Substitutions in a minibinder against a Mycoplasmatota single-strand DNA-binding protein

The target is a single-strand DNA-binding protein from Mycoplasmatota, possibly one domain of it. The site is a β-sheet surface and an adjoining helix. Nothing here is measured in a laboratory: all structures and outcomes are computed predictions.

Target sequence: MLNQTILVGKIIGNPVKEVLDNNKMKTRLTLEIKRGFKNPDTMQYDSDFVTVDLSEGITSTAYDHLKAGVTVGVKARICSVTKETDEGIIYVPEILGEKITFISASKQSETW

Starting binder, 75 residues: GGKYMTLEELIKEAKEYAKNNPDEDIEYPFVSEDDLRVYAFNVDGEIVVIVVFDEDFSEEDLEEMKKQAVEYLKQ

The two are predicted to dock like this:
């Protein structure tokens, strides 16, 4: 079976801790991920703003480094949350980050 | 005696090492107090540093993240 995605983007806002139904906590990030193609109406790259949940255990050493403006790479899986609606049960996709990295890129000629 | 480095110091050292060693991708030898591993890449005149908090990234994962980081820098 295969359920995997890799996201690279910039953290928007400060991370938020959330308490889950099972008394576990997750760190919730919002990532700005620019699309790989221009919007033909504006000639600019639009962004997707993607919410990613990181479990406490995965982020315990990384938490102090997760700040707005930081570029990260996330290896994640898509999971579901069950919601009850007037028309029955639906399954809403959510992104669960399993691993996170910090990414820094610069031109080779940059002076130190 | 070894000295623990901050994340920022470690990234700076890794970039300098990559600048001086353009033909190879390397796991950088210094480890911070947080037991971080640092990978440095020299890609088309860009230096990409990926800092990993855990052992679980494969070479394929790192390659994909390297590619995405370079694309992100171009934007």
């Amino acid at each position: 079976m295969l359920n995997q995605t890799i996201l690279v983007g910039k953290i928007i806002g400060n991370p938020v801790k959330e308490v889950l139904d099972n008394n576990k906590m997750k760190t919730r990030l919002t990532l700005e991920i620019k699309r790989g193609f221009k919007n033909p109406d504006t000639m600019q790259y639009d962004s997707d703003f993607v919410t990613v949940d990181l479990s406490e255990g995965i982020t315990s050493t990384a938490y102090d480094h997760l700040k707005a403006g930081v570029t990260v790479g996330v290896k994640a899986r898509i999971c579901s949350v069950t919601k009850e609606t007037d028309e029955g049960i639906i399954y809403v996709p959510e992104i669960l980050g399993e691993k996170i990295t910090f990414i820094s890129a610069s031109k080779q000629s940059e002076t130190w | 005696g070894g000295k623990y480095m901050t994340l920022e110091e470690l990234i700076k050292e890794a970039k300098e090492y990559a600048k001086n060693n353009p033909d190879e991708d390397i796991e950088y030898p210094f480890v911070s107090e947080d037991d971080l591993r640092v990978y440095a890449f020299n890609v088309d005149g860009e230096i990409v540093v990926i800092v990993v908090f855990d052992e679980d990234f494969s070479e394929e994962d790192l390659e994909e993240m390297k590619k995405q980081a370079v694309e992100y820098l171009k934007q």

In the starting model, the binder's third strand pairs through backbone hydrogen bonds with the target strand carrying Phe102, Ser104 and Ser106. The binder's first helix approaches target His65, Phe102 and Ser104, while its second lies across target Ile6, Val8 and Lys75. Each candidate makes one or two substitutions in the running best, initially the starting binder, and is compared with it.

(1) The first candidate, p.Glu16Gln, removes the charge from a first-helix residue that has no stable contact with the target. The predicted effect is inconsequential, and the substitution is not kept. Gln16 makes no lasting contact either, which probably explains why the charge matters so little. Binder Lys15 loses its hydrogen bond to target Ser106 without evident cost.

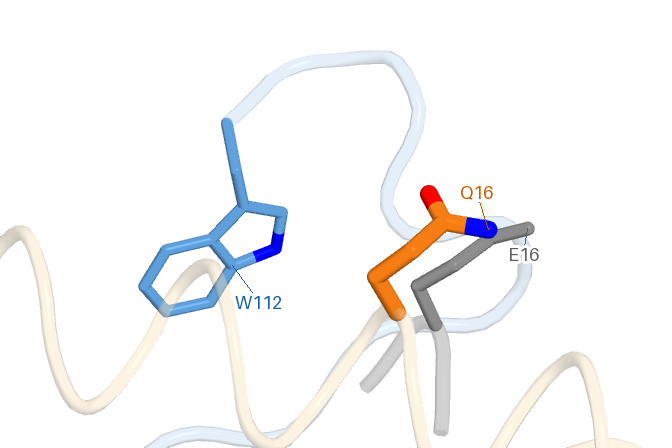
The p.Glu16Gln substitution with target Trp112, showing the old side chain in gray, the new one in orange and target residues in blue. Only one of the repeated predictions is pictured each time, with dashes for its possible hydrogen bonds; the discussion ignores those that don't recur across predictions.

(2) In the second helix, p.Met65Val shortens a side chain that rests against target Ile6, Gly73, Val74 and Thr101. The variant is predicted to bind about as well, and the running best stands. Val65 gives up those partners and contacts target Ile103 instead. This patch apparently tolerates a smaller hydrophobic residue.

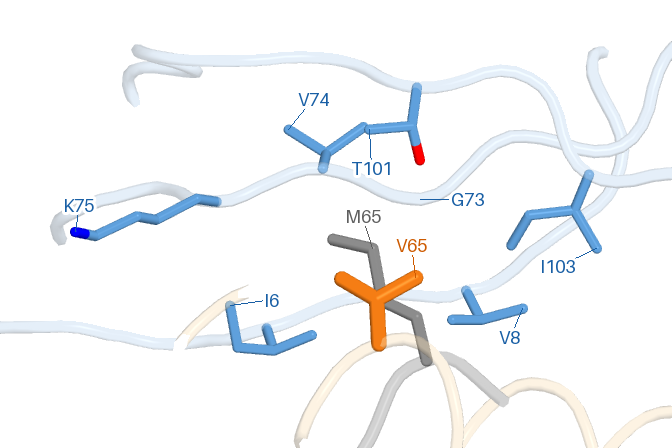
The p.Met65Val substitution with target Ile6, Gly73, Val74, Thr101 and Ile103.

(3) The substitution p.Asp34Pro alters a loop residue with no persistent target contact. Against the running best, the prediction is equivalent, so Asp34 stays. Pro34 also remains clear of the target. Proline restricts the backbone, but any stiffening here seems to matter little to the interface.

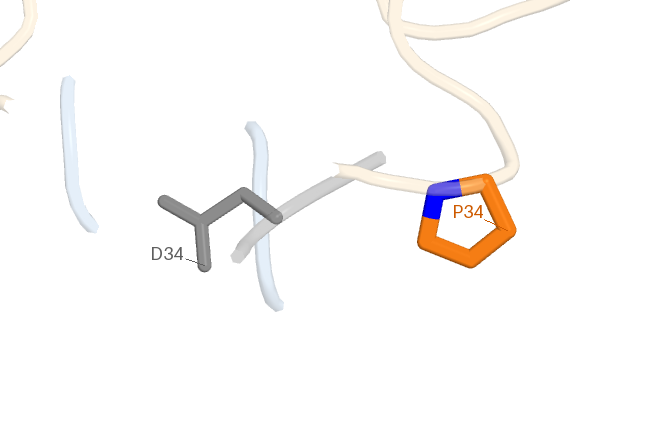
The p.Asp34Pro substitution, with the old binder laid onto the new pose and no target residue near enough to draw.

(4) In the third strand, p.Val49Pro replaces a residue whose backbone hydrogen-bonds to that of target Ser104. Predicted affinity comes out behind, and the candidate is dropped. The variant cannot be placed reliably on the target, so its contacts are unknown. Proline lacks an amide hydrogen and fits poorly within a β-strand, so it probably disrupts the pairing between the chains.

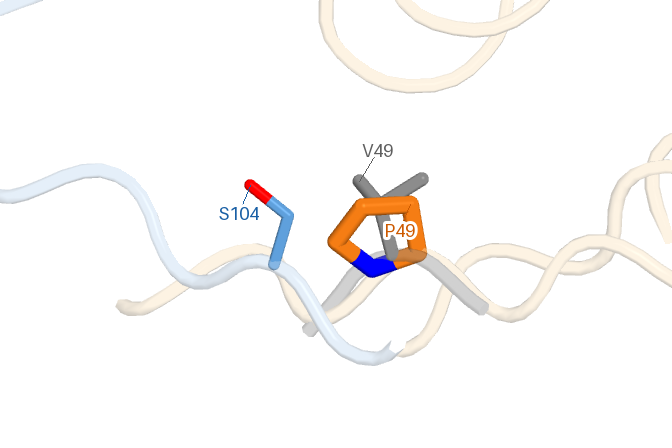
The p.Val49Pro substitution with target Ser104.

(5) With p.Glu16Leu, the first-helix glutamate that lacks a regular target partner becomes hydrophobic. Modelled affinity hardly moves, and the running best is unchanged. Leu16 finds no partner either. Glutamate, glutamine and leucine fare alike, which suggests that this position contributes little to the interface.

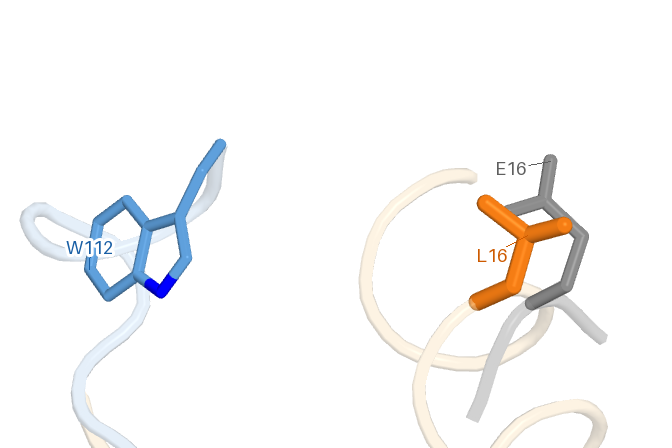
The p.Glu16Leu substitution with target Trp112.

(6) This candidate combines p.Glu46Tyr and p.Ile50Thr in the third strand, where Glu46 lies against target Lys107 and Ile50 against target Thr101 and Ile103. The pair is judged neutral in the prediction, and neither is retained. Tyr46 still meets Lys107, whereas Thr50 only grazes target residues 101 to 103. Both side chains can continue the strand pairing, which may explain the tolerance, although opposing effects could also cancel.

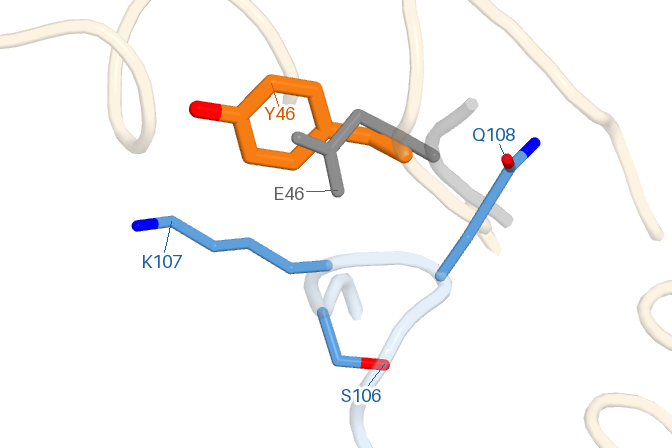
The p.Glu46Tyr substitution with target Ser106, Lys107 and Gln108.

(7) In the first helix, p.Ile11Phe enlarges a residue that only brushes target Ser104. The variant is expected to be better able to bind, and it becomes the running best. Phe11 packs against target Phe102, Ile103 and Ser104. The ring probably fills space that isoleucine cannot reach, adding nonpolar contact beside the paired strands. The hydrogen bond from binder Lys15 to target Ser106 is lost again.

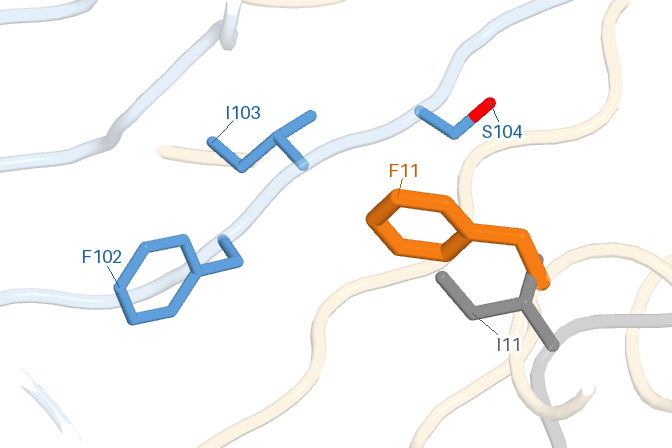
The p.Ile11Phe substitution with target Phe102, Ile103 and Ser104.

(8) In the loop after the third strand, p.Phe57Tyr adds a hydroxyl to a ring that contacts target Lys99, Ile100 and Thr101. The computed result is worse than the running best, so Phe57 stays. Tyr57 keeps Lys99 and Thr101 but not Ile100. Contacts also shift along the binder's second helix, where Ala69 gains target Ile103 and Leu73 loses target Ser106. The hydroxyl may unsettle the packing in this background, but the contacts give no clear cause.

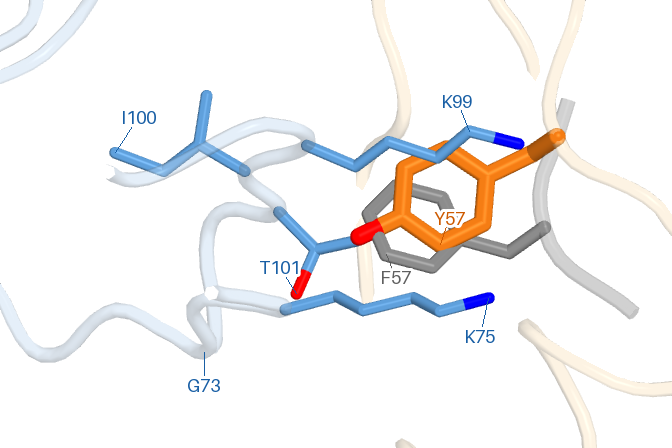
The p.Phe57Tyr substitution with target Lys75, Lys99, Ile100 and Thr101.

(9) The substitution p.Leu7Phe puts a ring in the first helix, where leucine sits against target His65 and Phe102. Predicted affinity comes out far behind, and Leu7 is kept. Phe7 has the same partners, while the binder's second helix trades some contacts, losing, for example, that of Met65 with target Thr101. Crowding by the larger side chain is plausible, though the contacts alone do not explain so large a fall.

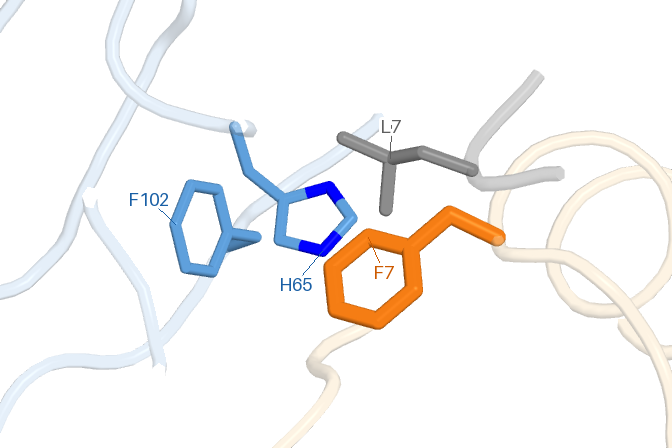
The p.Leu7Phe substitution with target His65 and Phe102.

(10) Two first-helix substitutions, p.Phe11Leu and p.Lys15Arg, come together. Phe11 covers target Phe102, Ile103 and Ser104, and Lys15 touches and hydrogen-bonds to that serine. Under the pair, modelled affinity drops steeply, and both are discarded. Leu11 merely skims Ser104, Arg15 has only glancing contact with target Ser104 and Ser106, and binder Asn42 loses a hydrogen bond to target Gln108. Lost ring packing and lost hydrogen bonds could each contribute, and this candidate cannot separate them.

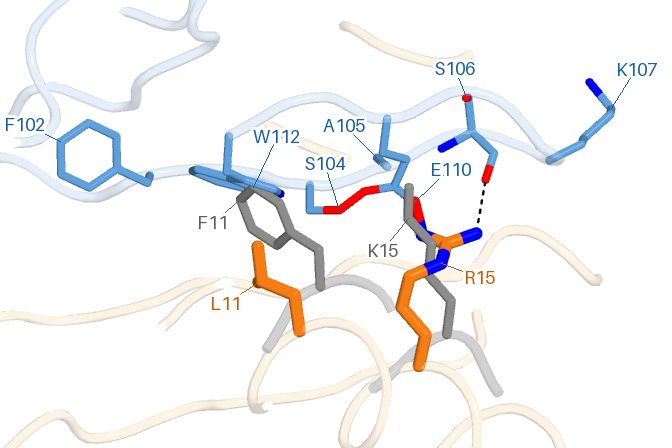
The p.Lys15Arg and p.Phe11Leu substitutions with target Phe102, Ser104, Ser106 and Trp112.

(11) In the third strand, p.Ile50Phe enlarges a side chain that now contacts only target Thr101. The predicted effect is negligible, and Ile50 remains. Phe50 adds target Ile103, but binder Leu7 loses target His65 and binder Phe53 loses target Thr61. The gain may be offset by these losses.

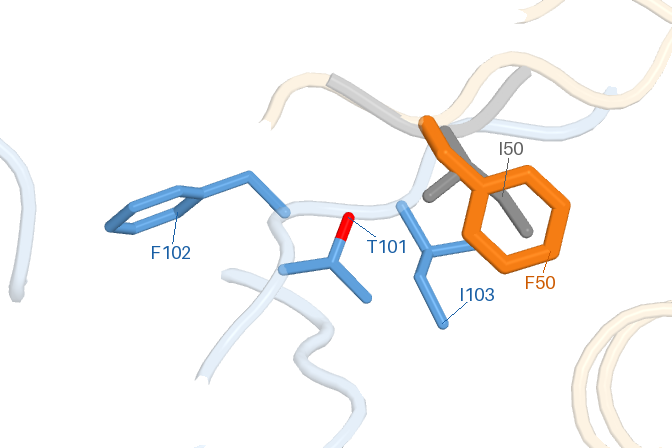
The p.Ile50Phe substitution with target Thr101, Phe102 and Ile103.

(12) Here p.Phe11Leu is made alone, replacing the ring that lies on target Phe102, Ile103 and Ser104. The variant is predicted to be much less able to bind and is set aside. No dependable arrangement of the complex emerges. This substitution could therefore account for the fall in candidate 10, leaving the effect of Arg15 unresolved. Both isoleucine and leucine trail phenylalanine, which suggests that the position needs the ring's reach and flat surface as well as hydrophobicity.

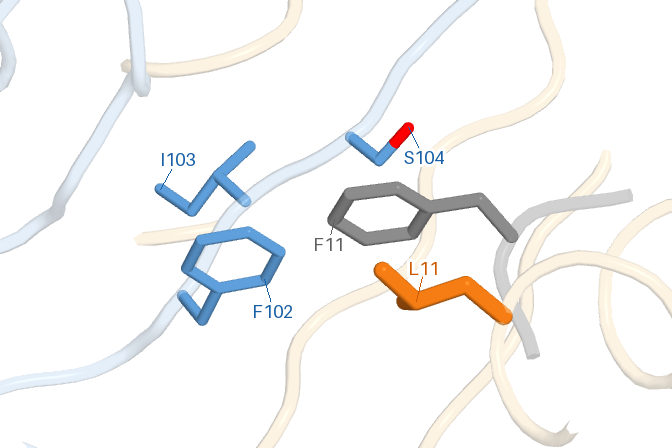
The p.Phe11Leu substitution with target Phe102, Ile103 and Ser104.

(13) This candidate pairs p.Val48Tyr in the third strand with p.Leu73Tyr in the second helix. Val48 makes only faint contact with target Ile103, Ser104 and Ala105, while Leu73 rests on target Ala105 and Ser106. The prediction is better than for the running best, and both tyrosines are carried forward. Each packs against Ala105, whose small side chain plausibly leaves room for rings. Binder Met65 also gains target Ile103, and binder Asp61 forms a salt bridge with target Lys99. Neither substitution can be credited alone.

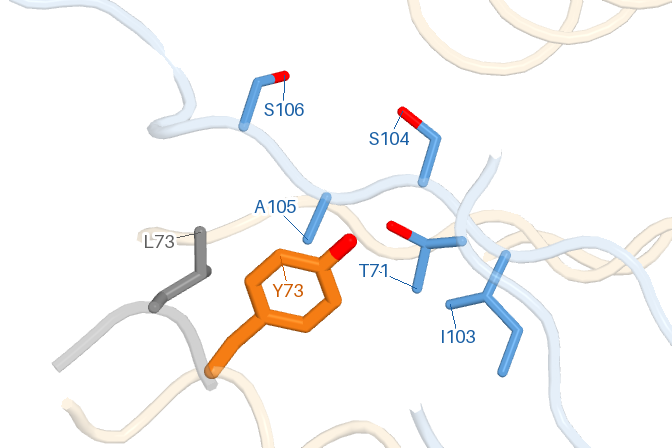
The p.Leu73Tyr substitution with target Thr71, Ile103, Ala105 and Ser106.

(14) The loop substitution p.Phe57Tyr is now made in the binder carrying Tyr48 and Tyr73, where Phe57 contacts target Lys99 and Thr101. Predicted affinity comes out ahead, giving a new running best. Tyr57 keeps both partners. Target Lys99 exchanges its salt bridge with binder Asp61 for one with binder Asp54 and loses its hydrogen bond to the backbone of binder Asp56. Binder Leu7 gains target Val70. The contrast with candidate 8 suggests that the effect depends on the surrounding packing: here the ring has no contact with target Ile100 to lose.

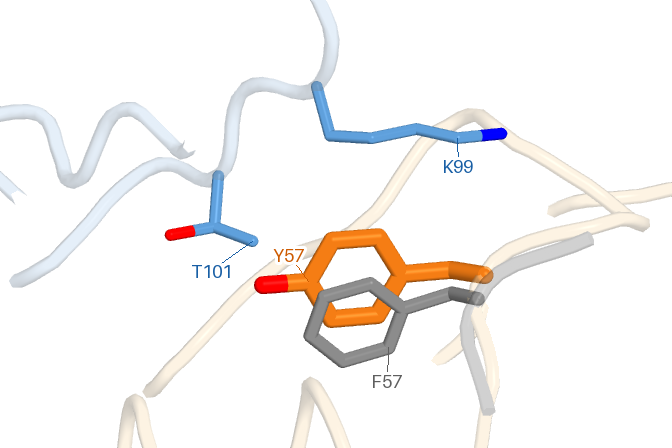
The p.Phe57Tyr substitution with target Lys99 and Thr101.

(15) In the third strand, p.Phe53Gln replaces a residue that packs against target Thr61, Ala62, His65 and Phe102 and makes a backbone hydrogen bond to target Thr59. Modelled affinity falls sharply, and Phe53 is retained. Gln53 has only marginal contact with target Ala62 and Ile100, and the salt bridge from binder Asp54 to target Lys99 disappears. A flexible polar side chain probably cannot replace the ring between the target's helix and strand.

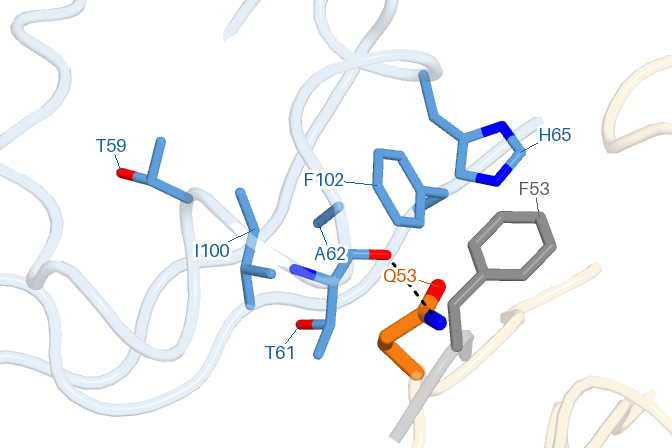
The p.Phe53Gln substitution with target Thr59, Thr61, Ala62, His65 and Phe102.

(16) This candidate combines p.Phe30Val, at a first-strand position without sustained target contact, and p.Ile50Phe, where isoleucine meets target Thr101. The predicted effect is inconsequential, and neither is adopted. Val30 forms no stable contact, and Phe50 again adds target Ile103. Binder Tyr57 gains a hydrogen bond to target Thr101, while binder Asp54 loses its salt bridge. As in candidate 11, extra bulk at position 50 appears to bring no net benefit.

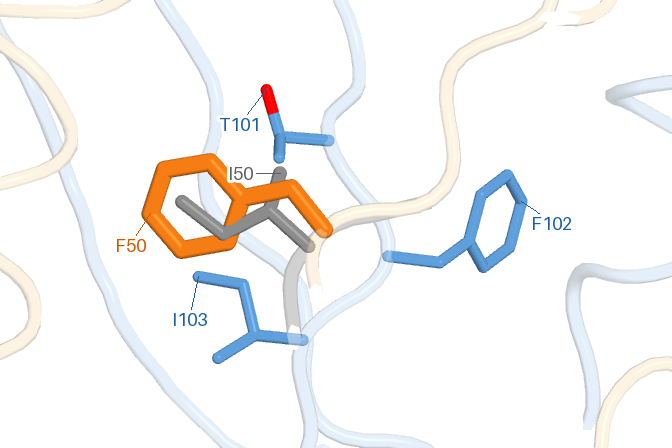
The p.Ile50Phe substitution with target Thr101, Phe102 and Ile103.

(17) In the second helix, p.Tyr73Phe removes the hydroxyl from a ring resting on target Ala105. The variant is expected to be about as able to bind, so Tyr73 stays. Phe73 keeps Ala105 and adds target Thr71 and Ile103. The hydroxyl seems dispensable, and the added contacts bring no clear advantage.

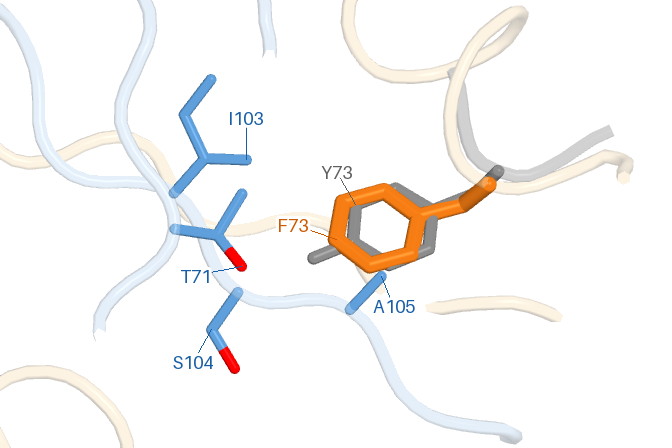
The p.Tyr73Phe substitution with target Thr71, Ile103 and Ala105.

The overall best is candidate 14, which carries p.Ile11Phe, p.Val48Tyr, p.Phe57Tyr and p.Leu73Tyr. It is predicted to bind far better than the starting binder, and its interface is modelled with confidence.

Final binder: GGKYMTLEELFKEAKEYAKNNPDEDIEYPFVSEDDLRVYAFNVDGEIYVIVVFDEDYSEEDLEEMKKQAVEYYKQ

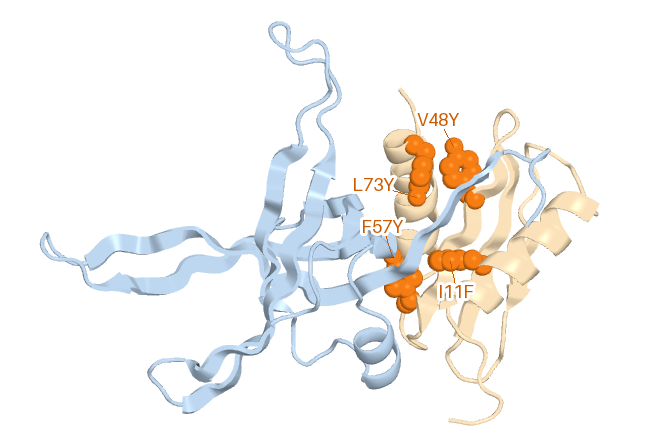
The whole final complex, with the target pale blue, the binder pale orange and side chains that differ from the start as orange spheres.

Against this target, the predictions favor an unbroken binder strand, with the backbones of Ile47, Val49 and Val51 paired to target Ser106, Ser104 and Phe102. They favor phenylalanine at binder position 11, over target residues 102 to 104, and at position 53, between the target's helix and Phe102. Leucine is preferred to phenylalanine at binder position 7. Tyrosines at binder positions 48 and 73, around target Ala105, are favored as a pair, with phenylalanine serving as well at 73. Tyrosine at binder position 57, beside target Lys99 and Thr101, is favored only with that pair present.

Binder positions 16, 34, 50 and 65 tolerate the replacements tried, without predicted gain. The predictions argue against proline at binder position 49, a smaller aliphatic side chain at 11, a bulky ring at 7 and a polar residue such as glutamine at 53.